Biochemist: The target is ribulose-phosphate 3-epimerase from the Terrabacteria group.

Target sequence: MLLCPSMMCADYGNLRSEVQALDAAGADVFHCDVMDGSFVPNIAMGLMDIKAVRSATNKPVDCHLMIEEPSRSVNLFLDAGVDLIYIHPESERYCVKTLAAIRDGGAKAGIAINPDTSIASVEELLNEVDYVMVMTVNPGFAGQAFIEF

Starting minibinder: MTDQEKVLEILKDVIKDDPDSDVSEKGNTIDAIMSRDHVSKFLAELKKRFDTMFMMRMQPKGPDGYYAIEIKFNQ

The two are predicted to dock like this:
């Protein structure tokens, strides 16, 4: 069984302990949702949060970048030691270069799409990625579903 | 029914009339080979049935418009 906890739902007062407990409980991948408040109407998980997760586990860490113009910052996430980075193809004009930079930096690359996305419209991107994230919820809302009062 | 069992049923139904398509299951993983049009139908069915996200490998399989798809499930 594959366990992929969402770090947006972690106890941010005890993030290291949360990651260590999830690792010991058999988590397989630590999933980080990054939101810039522009691409989606929420702001969540910055680079320092991801570095804290990275430092607390040897397990794979992936990042879903819900940010405008990810090419401007993707190297920061690579330097943090993430293993897989997803970007939205609509978030910048030439995302092929960004996807290539992810893979050249030693991480797996992915795109996040919704089910309405035409496969023809992303077909050439499929040669540049390792994974596709299909979201049946709007970007940013999946994290909100895990964050209750 | 588990999400994995539901997805497998959807895939079998989507590809049922295409002898060049295939779907198989091993452990927590489903593997499929299907046309571009069937991928689109499959994604539309996921939207109808689920309120979550799916992580897939999706790679072109030769020059004939088919794709190899791998889906891993959390329980």
């Amino acid at each position: 069984m594959l366990l992929c906890p969402s770090m947006m739902c972690a106890d941010y007062g005890n993030l290291r302990s949360e990651v260590q407990a999830l690792d010991a409980a058999g988590a397989d991948v630590f999933h980080c949702d990054v939101m810039d408040g522009s691409f989606v109407p929420n702001i969540a998980m910055g680079l320092m949060d991801i570095k804290a997760v990275r430092s607390a586990t040897n397990k794979p860490v992936d990042c879903h970048l819900m940010i405008e113009e990810p090419s401007r910052s993707v190297n920061l996430f690579l330097d943090a030691g993430v293993d897989l980075i997803y970007i939205h193809p609509e978030s910048e004009r030439y995302c092929v270069k960004t996807l290539a930079a992810i893979r050249d930096g030693g991480a797996k690359a992915g795109i996040a799409i919704n089910p309405d996305t035409s496969i023809a419209s992303v077909e050439e991107l499929l040669n540049e990625v390792d994974y596709v994230m299909v979201m049946t919820v709007n970007p940013g809302f999946a994290g909100q579903a895990f964050i209750e009062f | 029914m588990t999400d994995q069992e539901k997805v497998l049923e959807i895939l079998k139904d989507v590809i049922k009339d295409d002898p060049d398509s295939d779907v198989s299951e091993k452990g927590n993983t489903i593997d499929a080979i299907m046309s571009r049009d069937h991928v689109s139908k499959f994604l539309a069915e996921l939207k109808k049935r689920f309120d979550t996200m799916f992580m897939m490998r999706m790679q072109p399989k030769g020059p004939d418009g088919y794709y190899a798809i791998e889906i891993k499930f959390n329980q």

Structural biologist: All structures and outcomes here are computed predictions, plausible but unverified by measurement.

Biochemist: The first round is M to L at position 56, a binder strand residue that pairs backbones with target V132 and packs against V134. Do we lose affinity?

Structural biologist: Yes, predicted affinity falls, and we keep the starting design. The binder has no reliable placement, so the contacts offer no explanation.

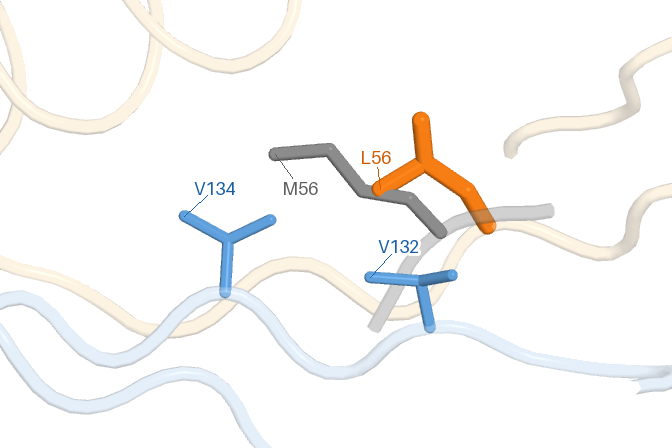
M to L at position 56 beside target V132 and V134, with the old side chain gray, the new one orange and target residues blue. In every panel, a dashed line is a polar contact in that particular model; the discussion ignores those that don't recur across predictions.

Biochemist: Next come T to V at position 52 and K to V at position 72. The binder's loop residue T52 hydrogen-bonds to target T136, while K72 has no steady partner. What happens to binding?

Structural biologist: Predicted binding decreases, and the pose is uncertain. Either replacement could be responsible, and neither stays.

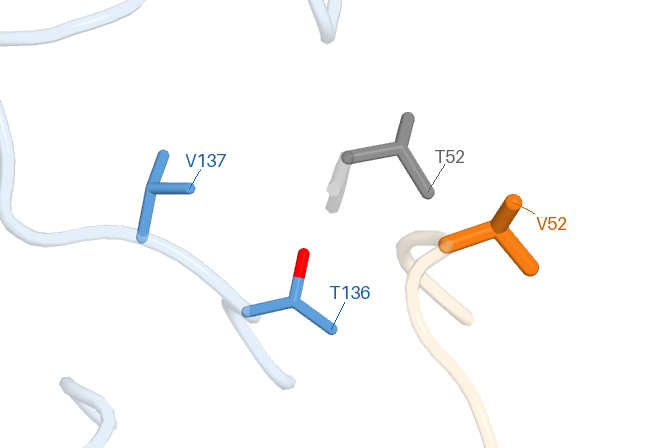
T to V at position 52, with target T136 and V137.

Biochemist: Take K to F at position 47 and D to A at position 51. The binder's helical K47 touches target P115 and forms a salt bridge with D116; its loop residue D51 touches V137. Is this a worse binder?

Structural biologist: No, it is predicted to bind far better, and both carry forward. F47 lies against target I113, N114, P115, I119, V134 and T136, while A51 only grazes T136. Covering that largely nonpolar patch may outweigh losing this salt bridge and another between binder R36 and target E123, though the replacements' effects cannot be separated.

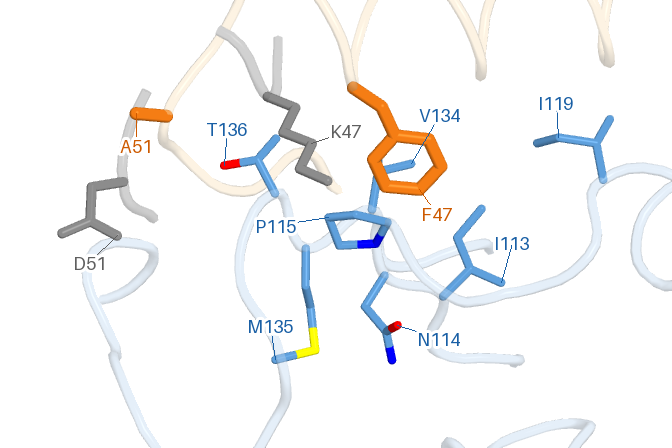
K to F at position 47 and D to A at position 51, with target I113, P115, V134 and T136.

Biochemist: The binder's helical L43 now contacts target I113 and V122. With L to I at position 43, is binding tighter or looser than in the best design so far?

Structural biologist: Tighter, by prediction, so we keep it. I43 retains only the I113 contact. Its branching may fit better, but the contacts don't explain the gain.

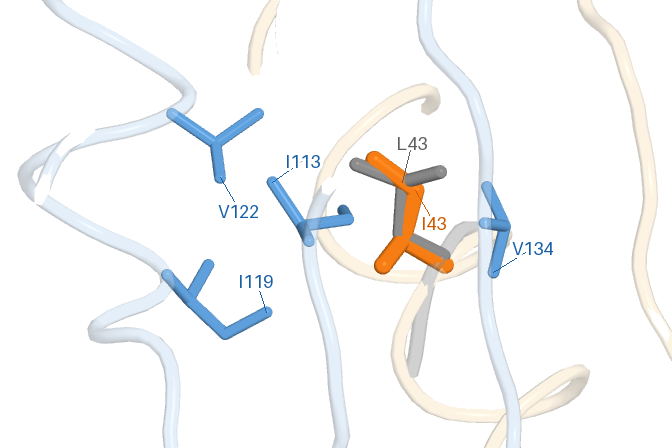
L to I at position 43, with target I113, V122 and V134.

Biochemist: On the same binder helix, L46 rests on target V134. Does L to F at position 46 make the association less stable?

Structural biologist: Yes, the modelled association is much less stable, so L46 stays. The binder shifts, and F46 meets target M1 instead. The ring is probably too bulky for leucine's place.

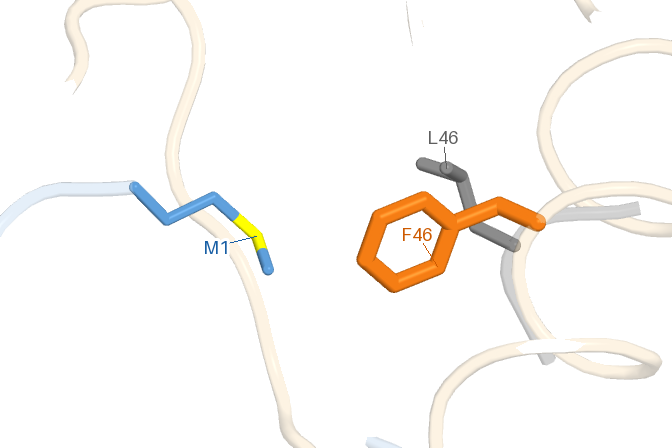
L to F at position 46 near target M1, with the old binder laid onto the new pose.

Biochemist: The binder's loop residue M53 touches target M133, M135, A145 and F146, and its strand residue R57 touches Y131. If we make M to R at position 53 and R to Y at position 57, do we lose affinity?

Structural biologist: Yes, predicted affinity falls sharply, with no dependable pose, and both are dropped. A charge among those nonpolar residues could be costly, though the tyrosine may contribute.

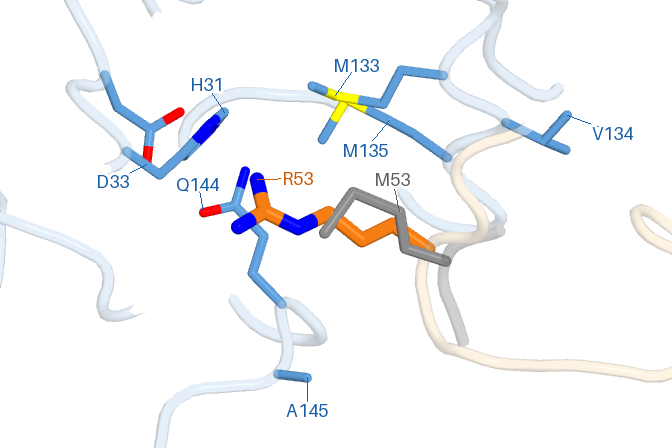
M to R at position 53, with target M133, M135 and A145.

Biochemist: Suppose we introduce N to Y at position 28 and R to K at position 57. The binder's loop residue N28 brushes target M1, and R57 still lies on Y131. What happens to binding?

Structural biologist: Predicted binding increases, and we keep both. Y28 packs against target M1, while K57 preserves the Y131 contact. The ring may add useful surface, but its share is unknown.

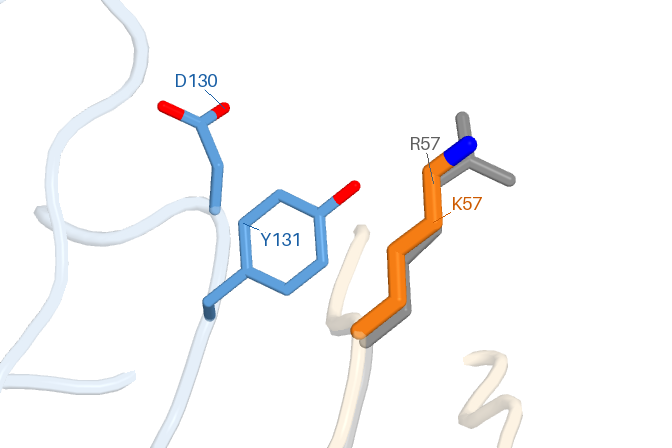
R to K at position 57, with target D130 and Y131.

Biochemist: Now I to L at position 43 and A to Y at position 51. Binder I43 contacts target I113, and A51 grazes T136. Is this worse than the best design so far?

Structural biologist: Yes, it is predicted to bind far worse, and we keep neither. L43 still touches target I113, and Y51 makes a backbone hydrogen bond to T136, but binder M55 loses target M133. Undoing the earlier isoleucine gain probably accounts for some of this.

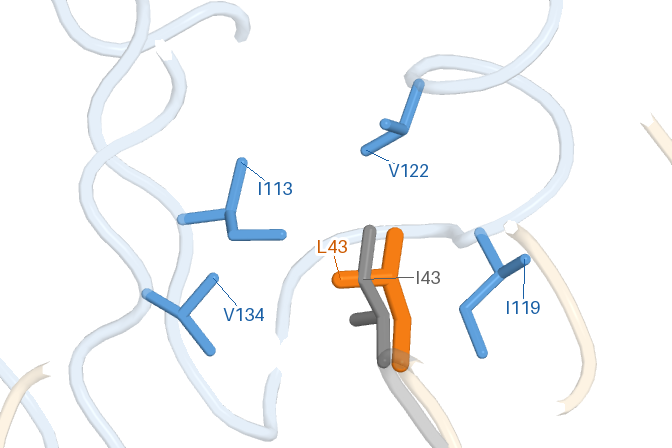
I to L at position 43, with target I113, V122 and V134.

Biochemist: Consider M to T at position 53 with M to L at position 56. Binder M53 touches target M133, M135 and F146; M56 pairs with V132 and packs against it and V134. Tighter or looser?

Structural biologist: Tighter in the prediction, and both carry forward. T53 touches only target M133, while L56 keeps the backbone pairing and the V134 contact. Leucine alone hurt the starting design, so its effect may depend on its neighbours, or threonine may compensate.

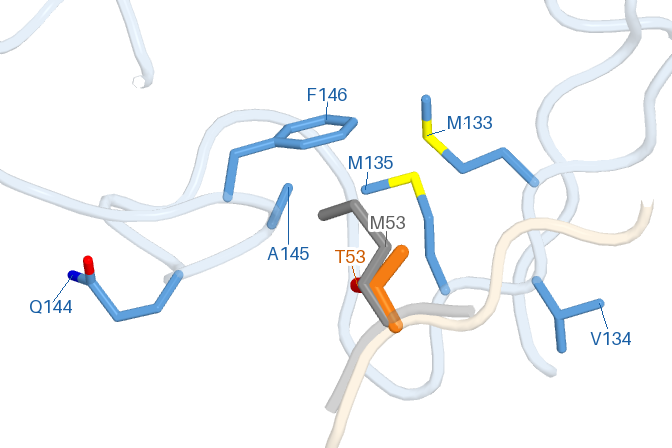
M to T at position 53, with target M133, M135 and F146.

Biochemist: Binder L46 sits on target V134, while the binder's strand residue Y67 touches L126 and hydrogen-bonds to N127. Do L to D at position 46 and Y to W at position 67 destabilize the association?

Structural biologist: Yes, predicted stability drops greatly, no trustworthy pose emerges, and both are discarded. Aspartate against valine would probably bury a charge, and tryptophan lacks tyrosine's hydroxyl, so either could matter.

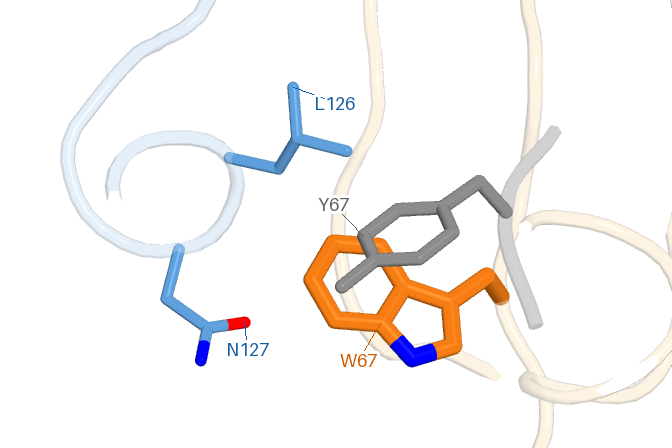
Y to W at position 67, with target L126 and N127.

Biochemist: The binder's helical D37 sits near the like-charged target E123, and F47 covers the patch around P115 and V134. With D to E at position 37 and F to Y at position 47, do we lose affinity?

Structural biologist: No, predicted affinity is about the same, and the best design so far stands. E37 hardly touches target E123. Y47 hydrogen-bonds to the target's N114 backbone but loses I113 and M135, perhaps an even trade.

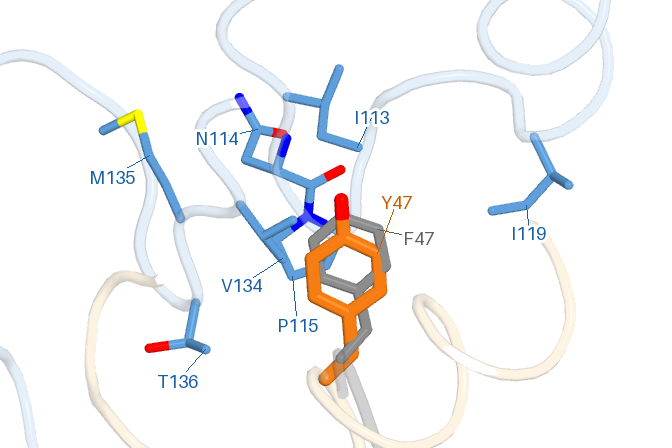
F to Y at position 47, with target I113, N114, P115 and V134.

Biochemist: Next are I to M at position 43 and L to A at position 56. Binder I43 touches target I113; L56 pairs with V132 and touches V134. What happens to binding?

Structural biologist: Predicted binding decreases steeply, with no convincing placement, so neither stays. Alanine may leave a gap over target V134, and flexible methionine may fit poorly.

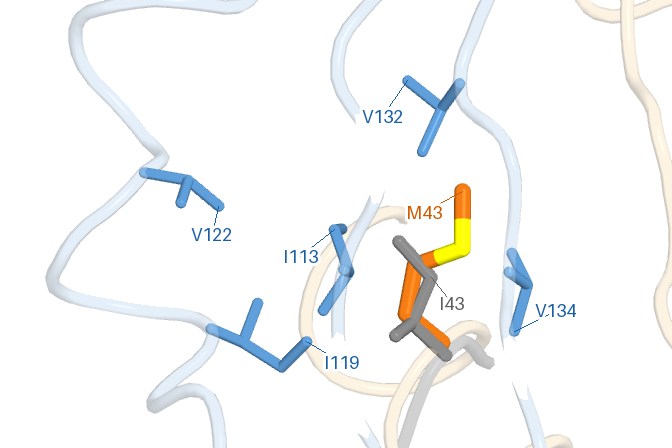
I to M at position 43, with target I113, V132 and V134.

Biochemist: Binder L46 and F47 both contact target V134, with F47 also reaching I113 through P115. Is the binder worse after L to F at position 46 and F to M at position 47?

Structural biologist: Yes, far worse by prediction, and its pose is unresolved. Both are dropped. F46 was already damaging alone, so this says little about methionine.

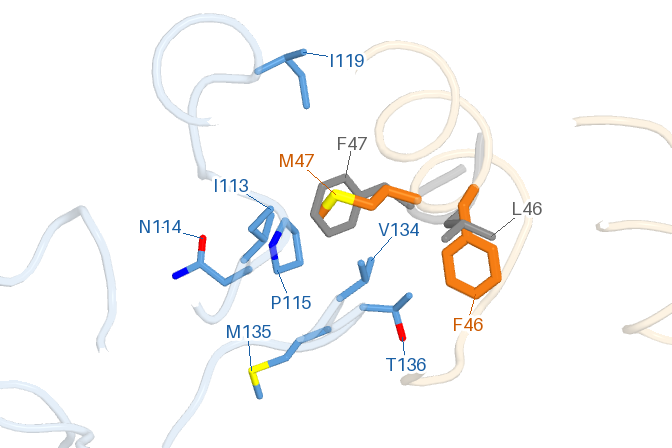
L to F at position 46 and F to M at position 47, with target I113, P115 and V134.

Biochemist: The binder's loop residue F50 hydrogen-bonds through its backbone to target T136. Does F to E at position 50 tighten or loosen binding?

Structural biologist: It loosens predicted binding greatly, leaving no reliable pose, so F50 stays. Glutamate could make the same backbone bond, which suggests the ring may support the binder's own loop.

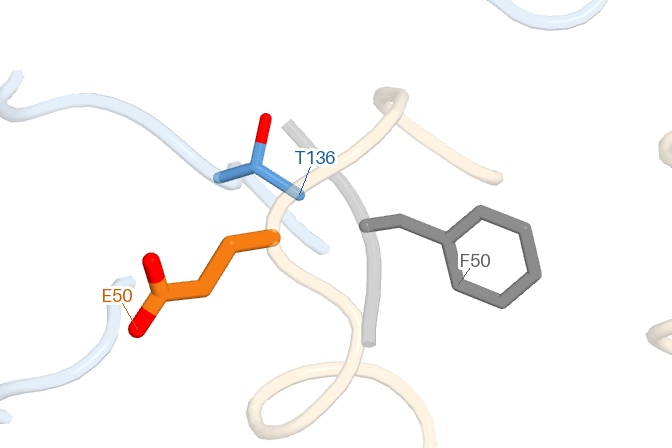
F to E at position 50, with target T136.

Biochemist: The binder's helical S40 hydrogen-bonds to target E123, and its loop residue F73 skims L2. Do S to F at position 40 and F to E at position 73 make the association less stable?

Structural biologist: Yes, much less stable in the model, and we keep neither. F40 touches target V122, E123 and L126 but cannot make serine's hydrogen bond, and E73 has no steady partner. The missing bond or a disturbed binder fold could be the cause.

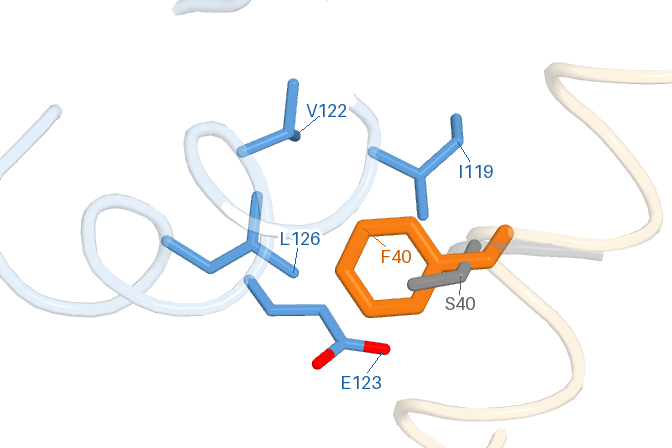
S to F at position 40, with target V122, E123 and L126.

Biochemist: Binder F47 covers its nonpolar patch, and L56 rests on target V134. If we make F to E at position 47 and L to F at position 56, do we lose affinity?

Structural biologist: Yes, predicted affinity falls heavily, so both go. E47 touches only target V134, F56 packs against V132 instead, and binder F50 and T52 lose hydrogen bonds to target T136. Trading the ring at 47 for a charge is a likely contributor.

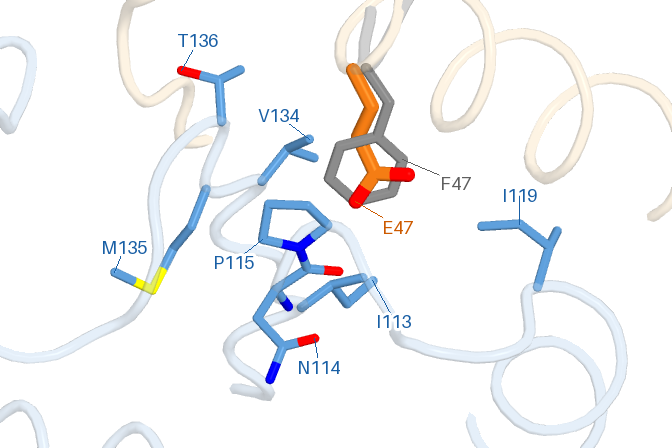
F to E at position 47, with target I113, P115, V134 and T136.

Biochemist: On the binder's pairing strand, M55 touches target Y86, M133 and F146, while M58 touches L126 and V132 and pairs with D130. What follows M to I at position 55 and M to V at position 58?

Structural biologist: Predicted binding increases, and both carry forward. I55 contacts target Y131, M133 and F146, V58 keeps just the backbone pairing, and binder I43 gains target V134. Both new residues favor strand geometry, which may steady the pairing.

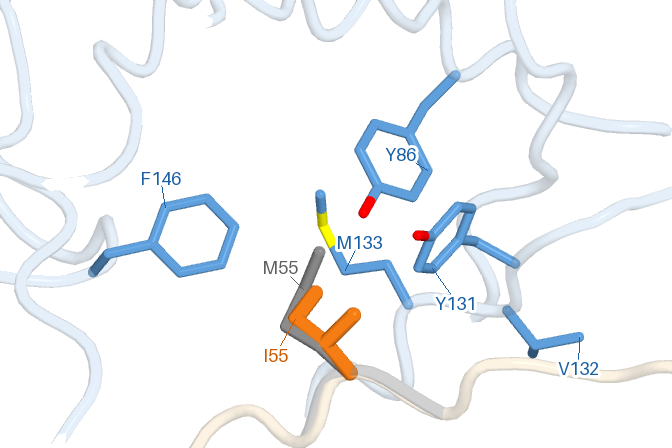
M to I at position 55, with target Y86, Y131, M133 and F146.

Biochemist: Binder I43 now touches target I113 and V134, and the binder's loop residue N74 brushes M1 and L2. Is it worse after I to V at position 43 and N to D at position 74?

Structural biologist: No, predicted binding is about the same, and neither is adopted. V43 keeps target V134, and D74 still grazes L2. The smaller branched residue seems tolerable in this combination.

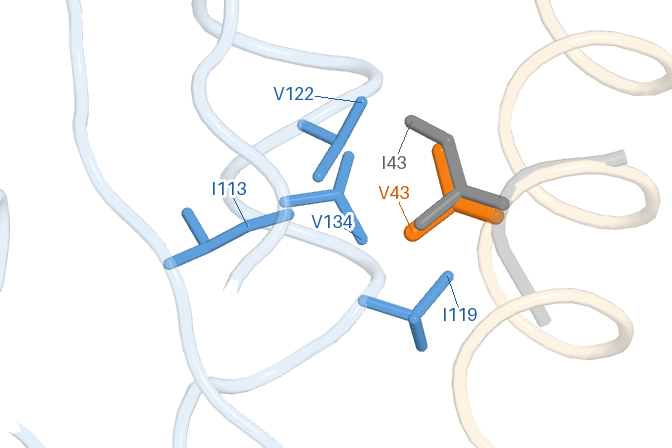
I to V at position 43, with target I113 and V134.

Biochemist: Which design is best overall?

Structural biologist: The one completed by I55 and V58, which also carries Y28, I43, F47, A51, T53, L56 and K57. It has a confident modelled interface and is predicted to bind far better than the start.

Final sequence: MTDQEKVLEILKDVIKDDPDSDVSEKGYTIDAIMSRDHVSKFIAELFKRFATTFILKVQPKGPDGYYAIEIKFNQ

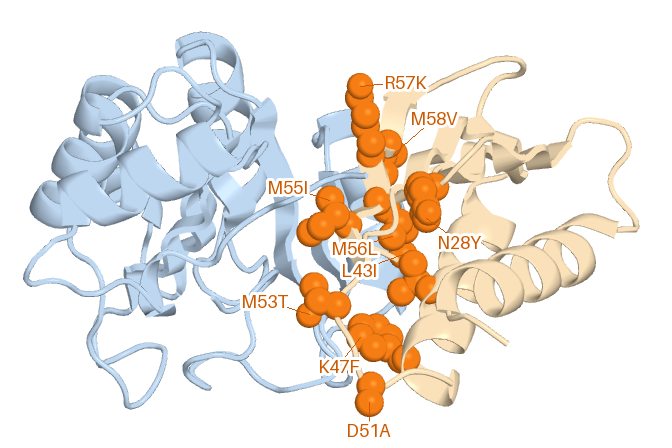
The final complex, with the target pale blue, the binder pale orange and side chains that differ from the start as orange spheres.

Biochemist: What does this target want from a binder?

Structural biologist: The predictions favor a strand whose positions 54, 56 and 58 pair backbones with target V134, V132 and D130, alongside a helix covering the nonpolar patch around I113, P115 and V134. That helix does best with an aromatic at 47, leucine at 46, and isoleucine or perhaps valine at 43. Along the pairing segment, the favored combination is T53, I55, L56, K57 and V58, though these gains all come from paired replacements. At the edges, binder S40 and Y67 hydrogen-bond to target E123 and N127, and T52 to T136.

They disfavor a ring at 46 and glutamate in place of F50. With less certainty, because other replacements came along, they also argue against charges at 46, 47 or 53, bulk at 40, and alanine or phenylalanine at 56.